User: The target is an ABM domain-containing protein from the Hyaloscypha hepaticicola/Rhizoscyphus ericae species complex, possibly just one domain of it: MAQIASTCEAGTIITLNAWVDPSNCEKYLKLFEPIAAELRKHPENLFTAICVNPTDPGHIRIVHGWSKDSAWFFETFVNGNESFQSFNAETAPMWIKPRVIEHFDRYVEG
The starting design is a 69-residue minibinder: SKEEAEDMKKVLEEAAKKNKKEQIKLLRELLKKYGKGSPLLFKVFIKMLETQPDGKYNFEAAIKLLEEQ

A model of the two together, with the target as the first chain:
């Protein structure tokens, strides 16, 4: 465990929960696909998962993991990426309630 | 802390009056100043992202969160 004293950062998990009318779910997902592709191009992206809740139609959860911490994530993506802003603007009329975004420190087993 | 919340609030109030480029600059300065040690800063950024219905940073929602601290 010398790694604790000189550690690489464990990284972060970011979740986004969105709720749309079920009739807009496919449209929302299709609009998100290029965003997911952009996230996956970053070498720090460990995964990006697009999830649909089978027991709450229209509830979409995006889960993405990064090898860097939350501060890095927000700094990297705070510069006003046009794709993200356009996605938010286009999908906001679909939201039936406010989105919920969470961030977690990654726990690395060992 | 109350001191952190007041400082962040002042920066966000200034940023809300600026164009996008200056807004990003001020937000990056907050990240540099507080980012690795401030759970409050992350709550602020999360709040802005959650409540971005027109694709713009929602400074009003973030400022209200800070006022509740």
């Amino acid at each position: 465990m010398a790694q604790i004293a000189s550690t690489c950062e464990a990284g972060t998990i970011i979740t986004l929960n969105a709720w749309v009318d079920p009739s807009n779910c496919e449209k929302y997902l299709k609009l998100f696909e290029p965003i997911a592709a952009e996230l996956r191009k970053h070498p720090e992206n460990l995964f990006t998962a697009i999830c649909v809740n089978p027991t709450d139609p229209g509830h979409i959860r995006i889960v993405h993991g990064w090898s860097k911490d939350s501060a890095w994530f927000f700094e990297t993506f705070v510069n006003g990426n046009e794709s993200f802003q356009s996605f938010n603007a286009e999908t906001a009329p679909m939201w039936i309630k406010p989105r919920v975004i969470e961030h977690f420190d990654r726990y690395v087993e060992g | 802390s109350k001191e952190e919340a007041e400082d962040m609030k002042k920066v966000l109030e200034e940023a809300a009056k600026k164009n996008k480029k200056e807004q990003i600059k001020l937000l990056r300065e907050l990240l540099k100043k507080y980012g690795k040690g401030s759970p409050l800063l992350f709550k602020v950024f999360i709040k802005m992202l959650e409540t971005q219905p027109d694709g713009k940073y929602n400074f009003e929602a973030a400022i209200k969160l800070l006022e509740e601290q």
How does it sit?

Advisor: Its second and third helices cover a greasy target patch around F74 and V78, using L27, L31, F42, F45, I46 and L49. Binder I24 rests on target N79, and E50 hydrogen-bonds to the backbone of target I101, in a strand. Binder K20, R28 and Y57 add hydrogen bonds, and K36 forms a salt bridge with target E9. All structures and outcomes here are computed, with no affinity measurements behind them.

User: The best design so far is always the parent. Does E50V/Y57H give the target a stronger partner?

Advisor: No, a much weaker one is predicted, with no reliable placement. Valine cannot make E50's side-chain hydrogen bond to target I101, and histidine may fall short of the target V78 and G80 backbone that Y57 reaches. Either could be responsible.

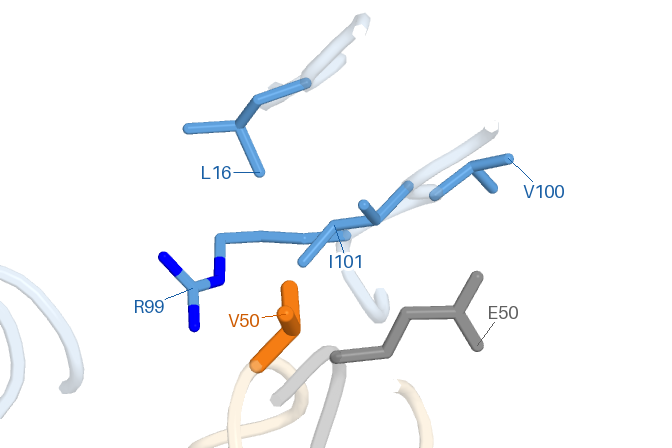
Binder E50V laid onto the parent's pose, with the old side chain gray, the new one orange and target L16, R99, V100 and I101 blue. Throughout, dashed lines are the polar contacts of just the one model drawn; the description keeps to bonds found in a majority of the models.

User: Say what I24K/F42Q does to the interaction.

Advisor: It loosens it greatly in the prediction, leaving the pose uncertain. Binder I24 lies against target N79, and F42 against S70, A71, F74 and H103. Making both polar plausibly removes too much hydrophobic surface.

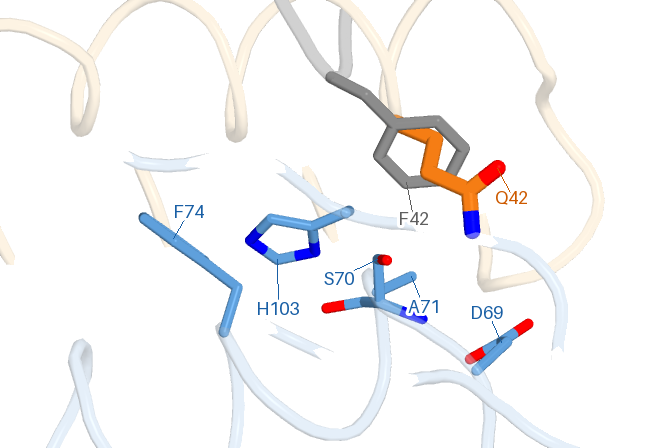
Binder F42Q near target S70, A71, F74 and H103.

User: True or false: L27Q/G35R makes a weaker binder.

Advisor: True, it is predicted to be weaker, and its docking is unsettled. Binder L27 covers target V78, a job that suits glutamine poorly. G35 only grazes target A71, but arginine could strain that loop.

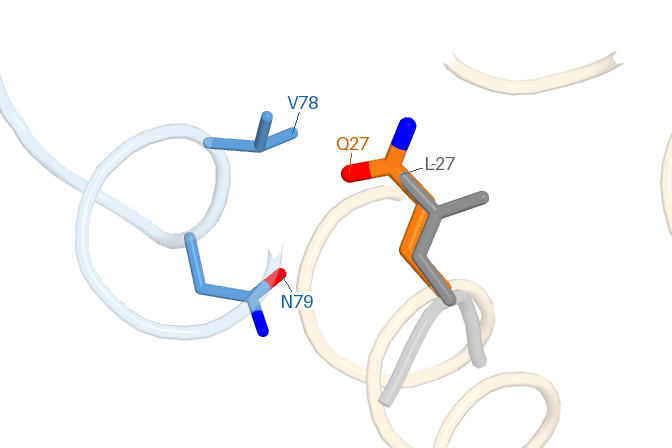
Binder L27Q near target V78 and N79.

User: Can I order K36Y without worrying about losing binding?

Advisor: No, binding likely drops sharply, and no dependable pose emerges. Tyrosine cannot keep the lysine's salt bridge with target E9, and this acidic neighbourhood may prefer a flexible, charged side chain.

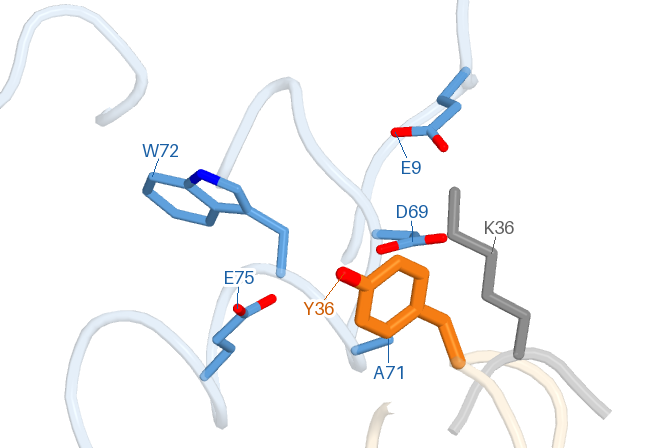
Binder K36Y laid onto the parent's pose, near target E9, D69 and E75.

User: Is F42I/L49F a stronger partner than the parent?

Advisor: Yes, a stronger one is predicted, and it becomes the parent. Binder F49 keeps leucine's contact with target F74 and its backbone hydrogen bond to R99, and may fill the space better. Yet I42 retains only target S70, while binder F45 leaves target V78 and I46 leaves F74, so the contacts don't explain the gain.

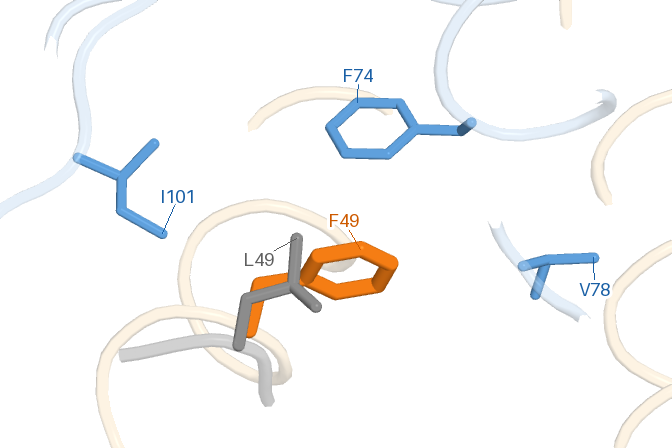
Binder L49F near target F74, V78 and I101.

User: What does I24K alone do to the interaction?

Advisor: It loosens the modelled interaction. Lysine keeps the contact with target N79, adding a backbone hydrogen bond there and touching G80. However, binder L27 and R28 slip off target V78, and L31 off F74. The new rim contacts apparently don't repay that loss of hydrophobic cover.

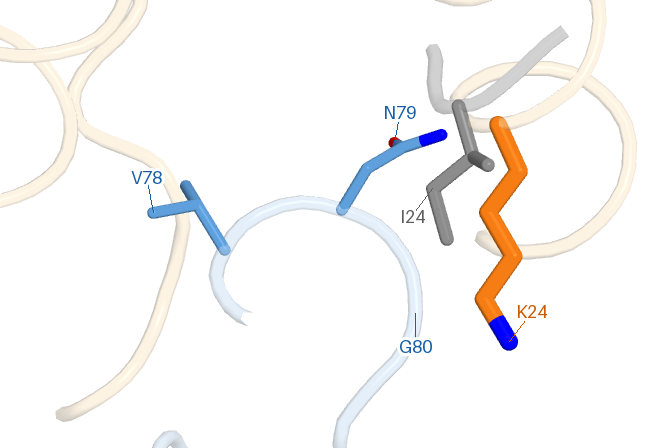
Binder I24K near target V78, N79 and G80.

User: True or false: E14K/F59Y weakens the binder.

Advisor: False, predicted binding strengthens, and both replacements carry forward. Neither position, in the binder's first and fourth helices, steadily touches the target before or after. The variant even lacks a salt bridge between binder R28 and target E75, so the contacts offer no explanation.

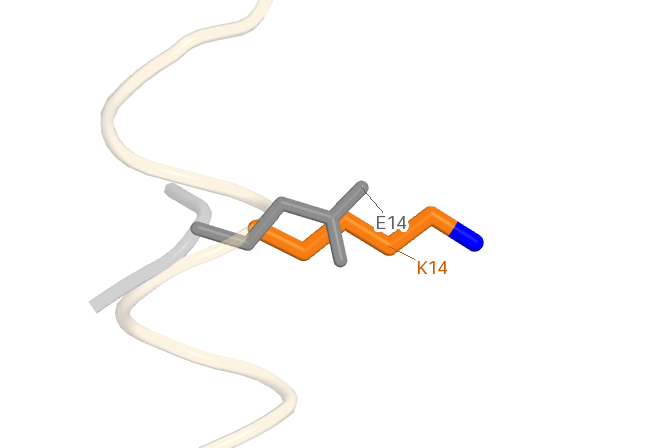
Binder E14K, with no target residue close enough to draw.

User: Can I order G55A without risking binding?

Advisor: No, a large drop is expected. The glycine merely brushes target Q85 and N88, whereas alanine presses on Q85. Binder I42 and I46 gain contacts, but L31 loses target F74. The loop may need glycine's backbone freedom or its small size.

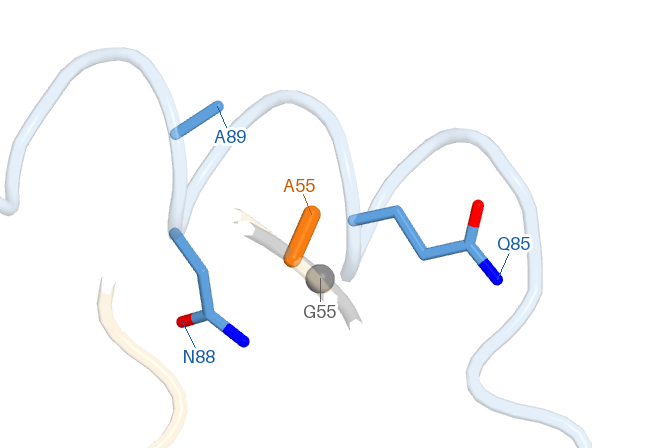
Binder G55A near target Q85, N88 and A89.

User: Does K36I/D54S make a stronger partner?

Advisor: No, a far weaker one in the prediction, with no clear docking. In this parent, binder K36 only skims target D69, and D54 skims A89. Such light contacts explain little, though both loops lose a charge that may help them stay solvated.

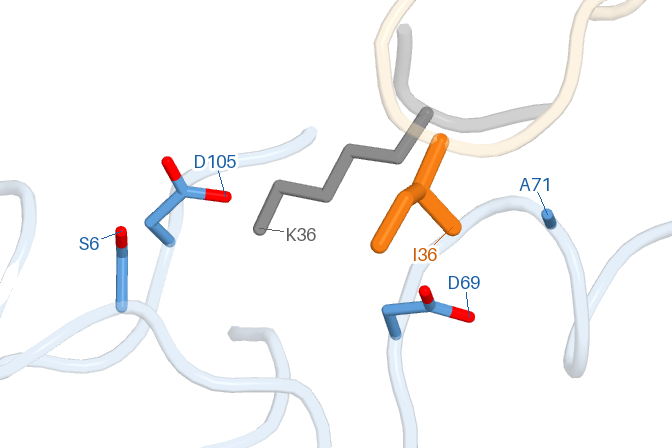
Binder K36I laid onto the parent's pose, near target D69, A71 and D105.

User: Say what K20H/E50M does to the interaction.

Advisor: It loosens it considerably, as modelled. Binder position 20 has only glancing contacts either way. Methionine still lies against target I101 but cannot make glutamate's hydrogen bond to its backbone, and binder F49 loses its bond to target R99. A weaker hold on the strand is plausible, though K20H may contribute.

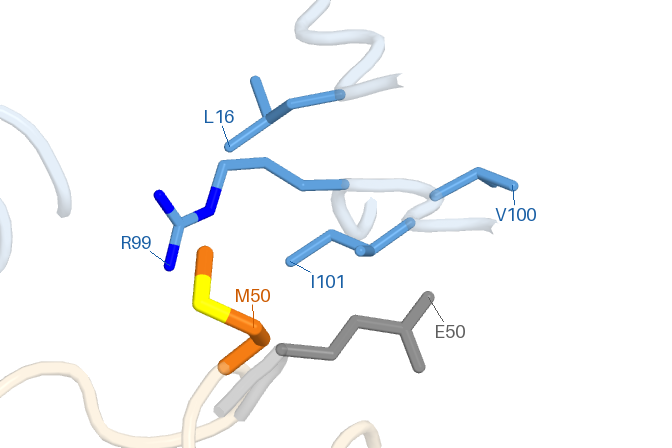
Binder E50M near target R99, V100 and I101.

User: True or false: L31H/E50L gives a weaker binder.

Advisor: True, much weaker by prediction, and the pose is unresolved. Histidine puts a polar ring where binder L31 meets target F74 and E75, while leucine removes E50's hydrogen-bonding group. Their effects cannot be separated.

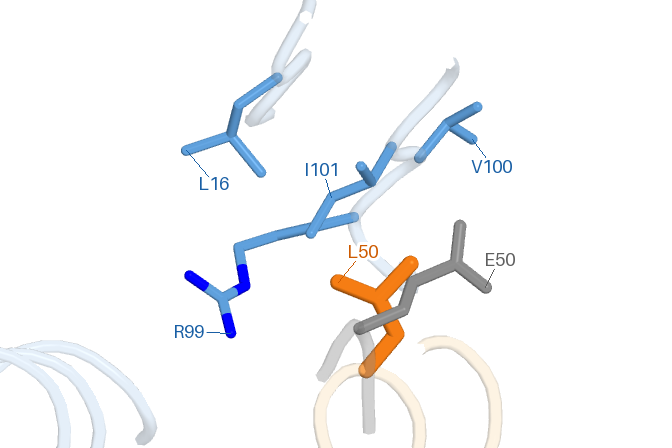
Binder E50L near target R99, V100 and I101.

User: Is R28A safe to order without losing binding?

Advisor: Yes, binding should hold about steady, and the parent stays. Arginine lies on target E75 and V78 and hydrogen-bonds to the E75 backbone, while alanine hardly reaches the target. Binder L27 also leaves target V78, and E50 loses its bond to I101. Binder I24 may compensate through new contacts with the target's N79 backbone and G80.

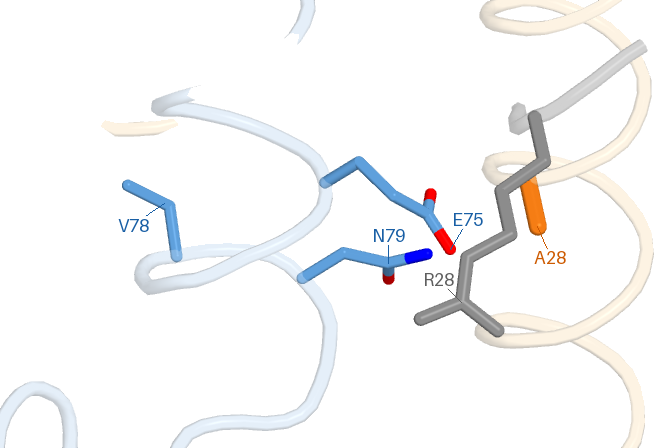
Binder R28A near target E75, V78 and N79.

User: Does P53E give the target a stronger partner?

Advisor: Yes, a much stronger one is predicted, making this the parent. Proline only grazes the target, whereas glutamate settles against target A92 and W95. Binder Q52 gains a backbone hydrogen bond to target R99, I24 reaches V78, and R28 forms a salt bridge with E75. Removing proline's constraint may let the loop, and the whole binder, seat better.

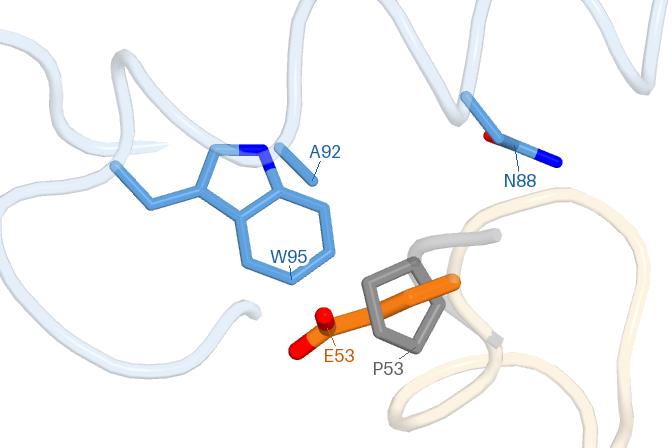
Binder P53E near target N88, A92 and W95.

User: What does E50R/D54E do to the interaction?

Advisor: It loosens it severely in the prediction, and no placement is convincing. Binder E50 bonds to target R99 and I101, so arginine there brings a positive charge near another arginine, possibly causing repulsion. Lengthening D54 could also disturb its fit on target A89.

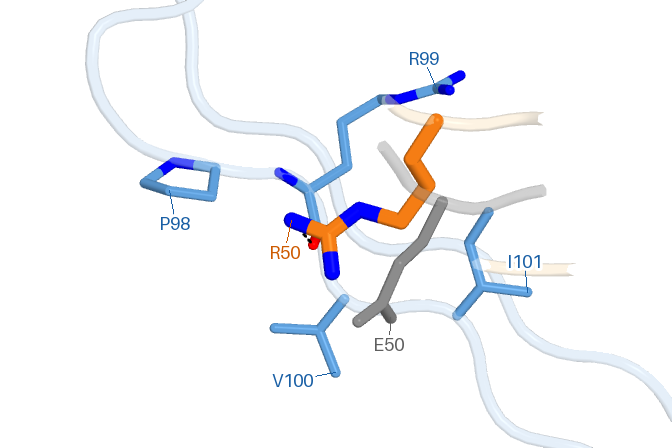
Binder E50R near target P98, R99, V100 and I101.

User: True or false: F49L makes the binder weaker.

Advisor: True, computed binding falls steeply. In this parent, binder F49 nestles among target F73, F74 and F77. Leucine keeps F74 and the backbone bond to R99 but misses the other rings. This lone reversal suggests that the aromatic cluster wants an aromatic partner.

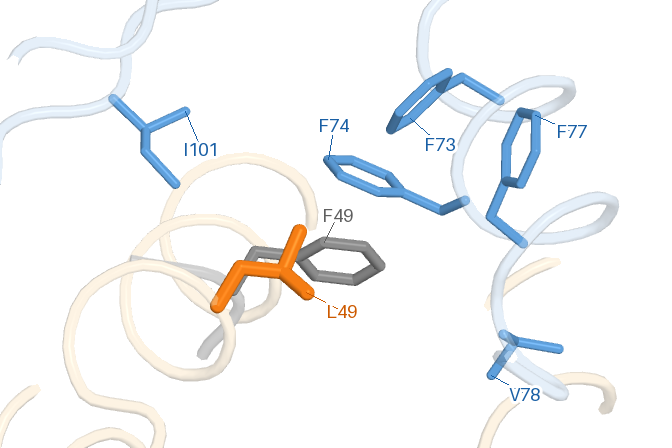
Binder F49L near target F73, F74, F77 and V78.

User: Can I order L31F/Q52V and keep the binding?

Advisor: No, a large loss is likely. Binder F31 adds target A71 to leucine's F74 and E75, while V52 touches target N88 but lacks Q52's backbone bond to R99. Binder R28 loses its salt bridge with target E75, and I42 shifts from S70 to A71 and F74. Either replacement may push the binder out of register.

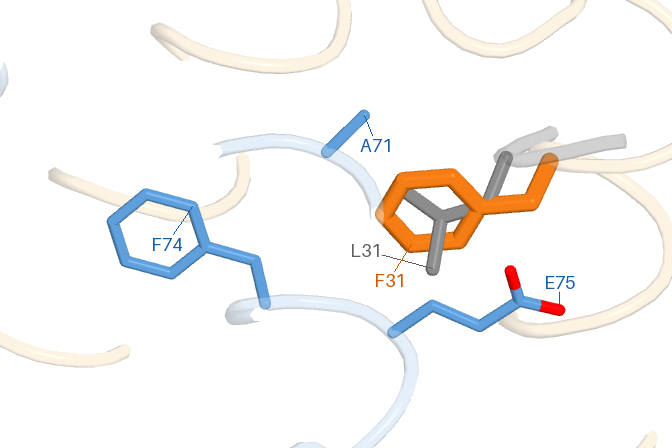
Binder L31F near target A71, F74 and E75.

User: Is L31N a stronger partner than the parent?

Advisor: No, it is predicted to be far weaker, with no trustworthy pose. Binder L31 covers target F74 and E75, and asparagine is shorter, polar and less suited to a helix. With the histidine and phenylalanine variants, this hints that leucine's shape and greasiness both matter.

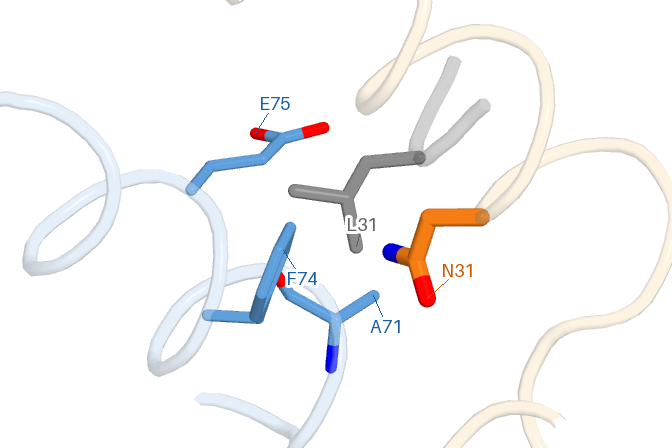
Binder L31N near target A71, F74 and E75.

User: Say what I24H/F49W does to the interaction.

Advisor: It greatly loosens the predicted interaction, and the docking becomes doubtful. Histidine replaces the binder's aliphatic contact with target V78 and N79. Tryptophan is aromatic but may be too large for the space among target F73, F74 and F77. Either could account for the loss.

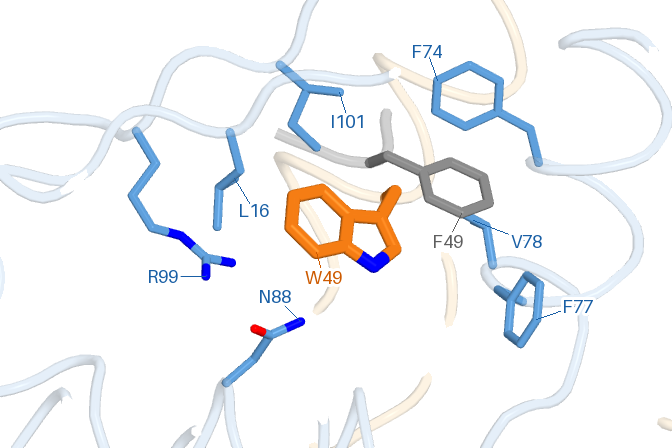
Binder F49W near target F74, F77, V78 and I101.

User: True or false: E50P weakens the binder.

Advisor: True, it is expected to bind much more weakly, without a settled pose. Proline cannot make E50's side-chain bond to target I101, and it may distort the end of the binder's third helix, whose backbone bonds to target R99.

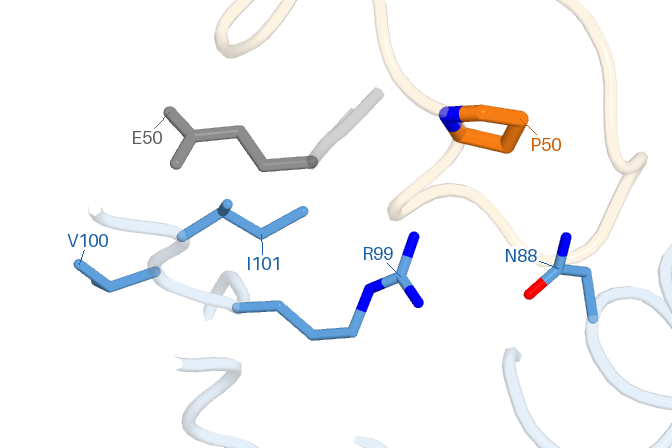
Binder E50P laid onto the parent's pose, near target R99, V100 and I101.

User: Which design is best overall?

Advisor: The one carrying E14K/F42I/L49F/P53E/F59Y, which has a confidently modelled interface and is predicted to bind far better than the start: SKEEAEDMKKVLEKAAKKNKKEQIKLLRELLKKYGKGSPLLIKVFIKMFETQEDGKYNYEAAIKLLEEQ

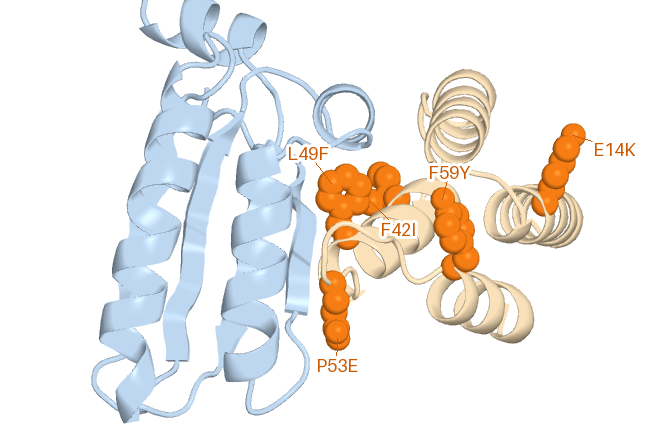
The final complex, with the target pale blue, the binder pale orange and side chains that differ from the start as orange spheres.

User: What does this target want from a binder?

Advisor: The predictions favor hydrophobic cover of the target's F73, F74, F77 and V78. That means phenylalanine at binder position 49, leucine at 31 and isoleucine at 24, supported by L27 and F45, with I46 on target I101 and H103.

Alongside, they favor hydrogen bonds to target R99 from the binder's backbone at 49, 50 and 52, and glutamate at 50 reaching the I101 backbone. Every variant replacing E50 fares much worse, although only proline is tried alone. In the binder's loops, they favor glutamate over proline at 53, against target A92 and W95, with glycine at 55 and lysine at 36. Binder R28 looks dispensable in the earlier parent where it is tested.

They argue against polar side chains at binder positions 24 and 31, leucine at 49 and proline at 50, and less certainly against bulkier rings at 31 and 49. New contacts at the rim seem a poor trade for losing cover of target F74 and V78.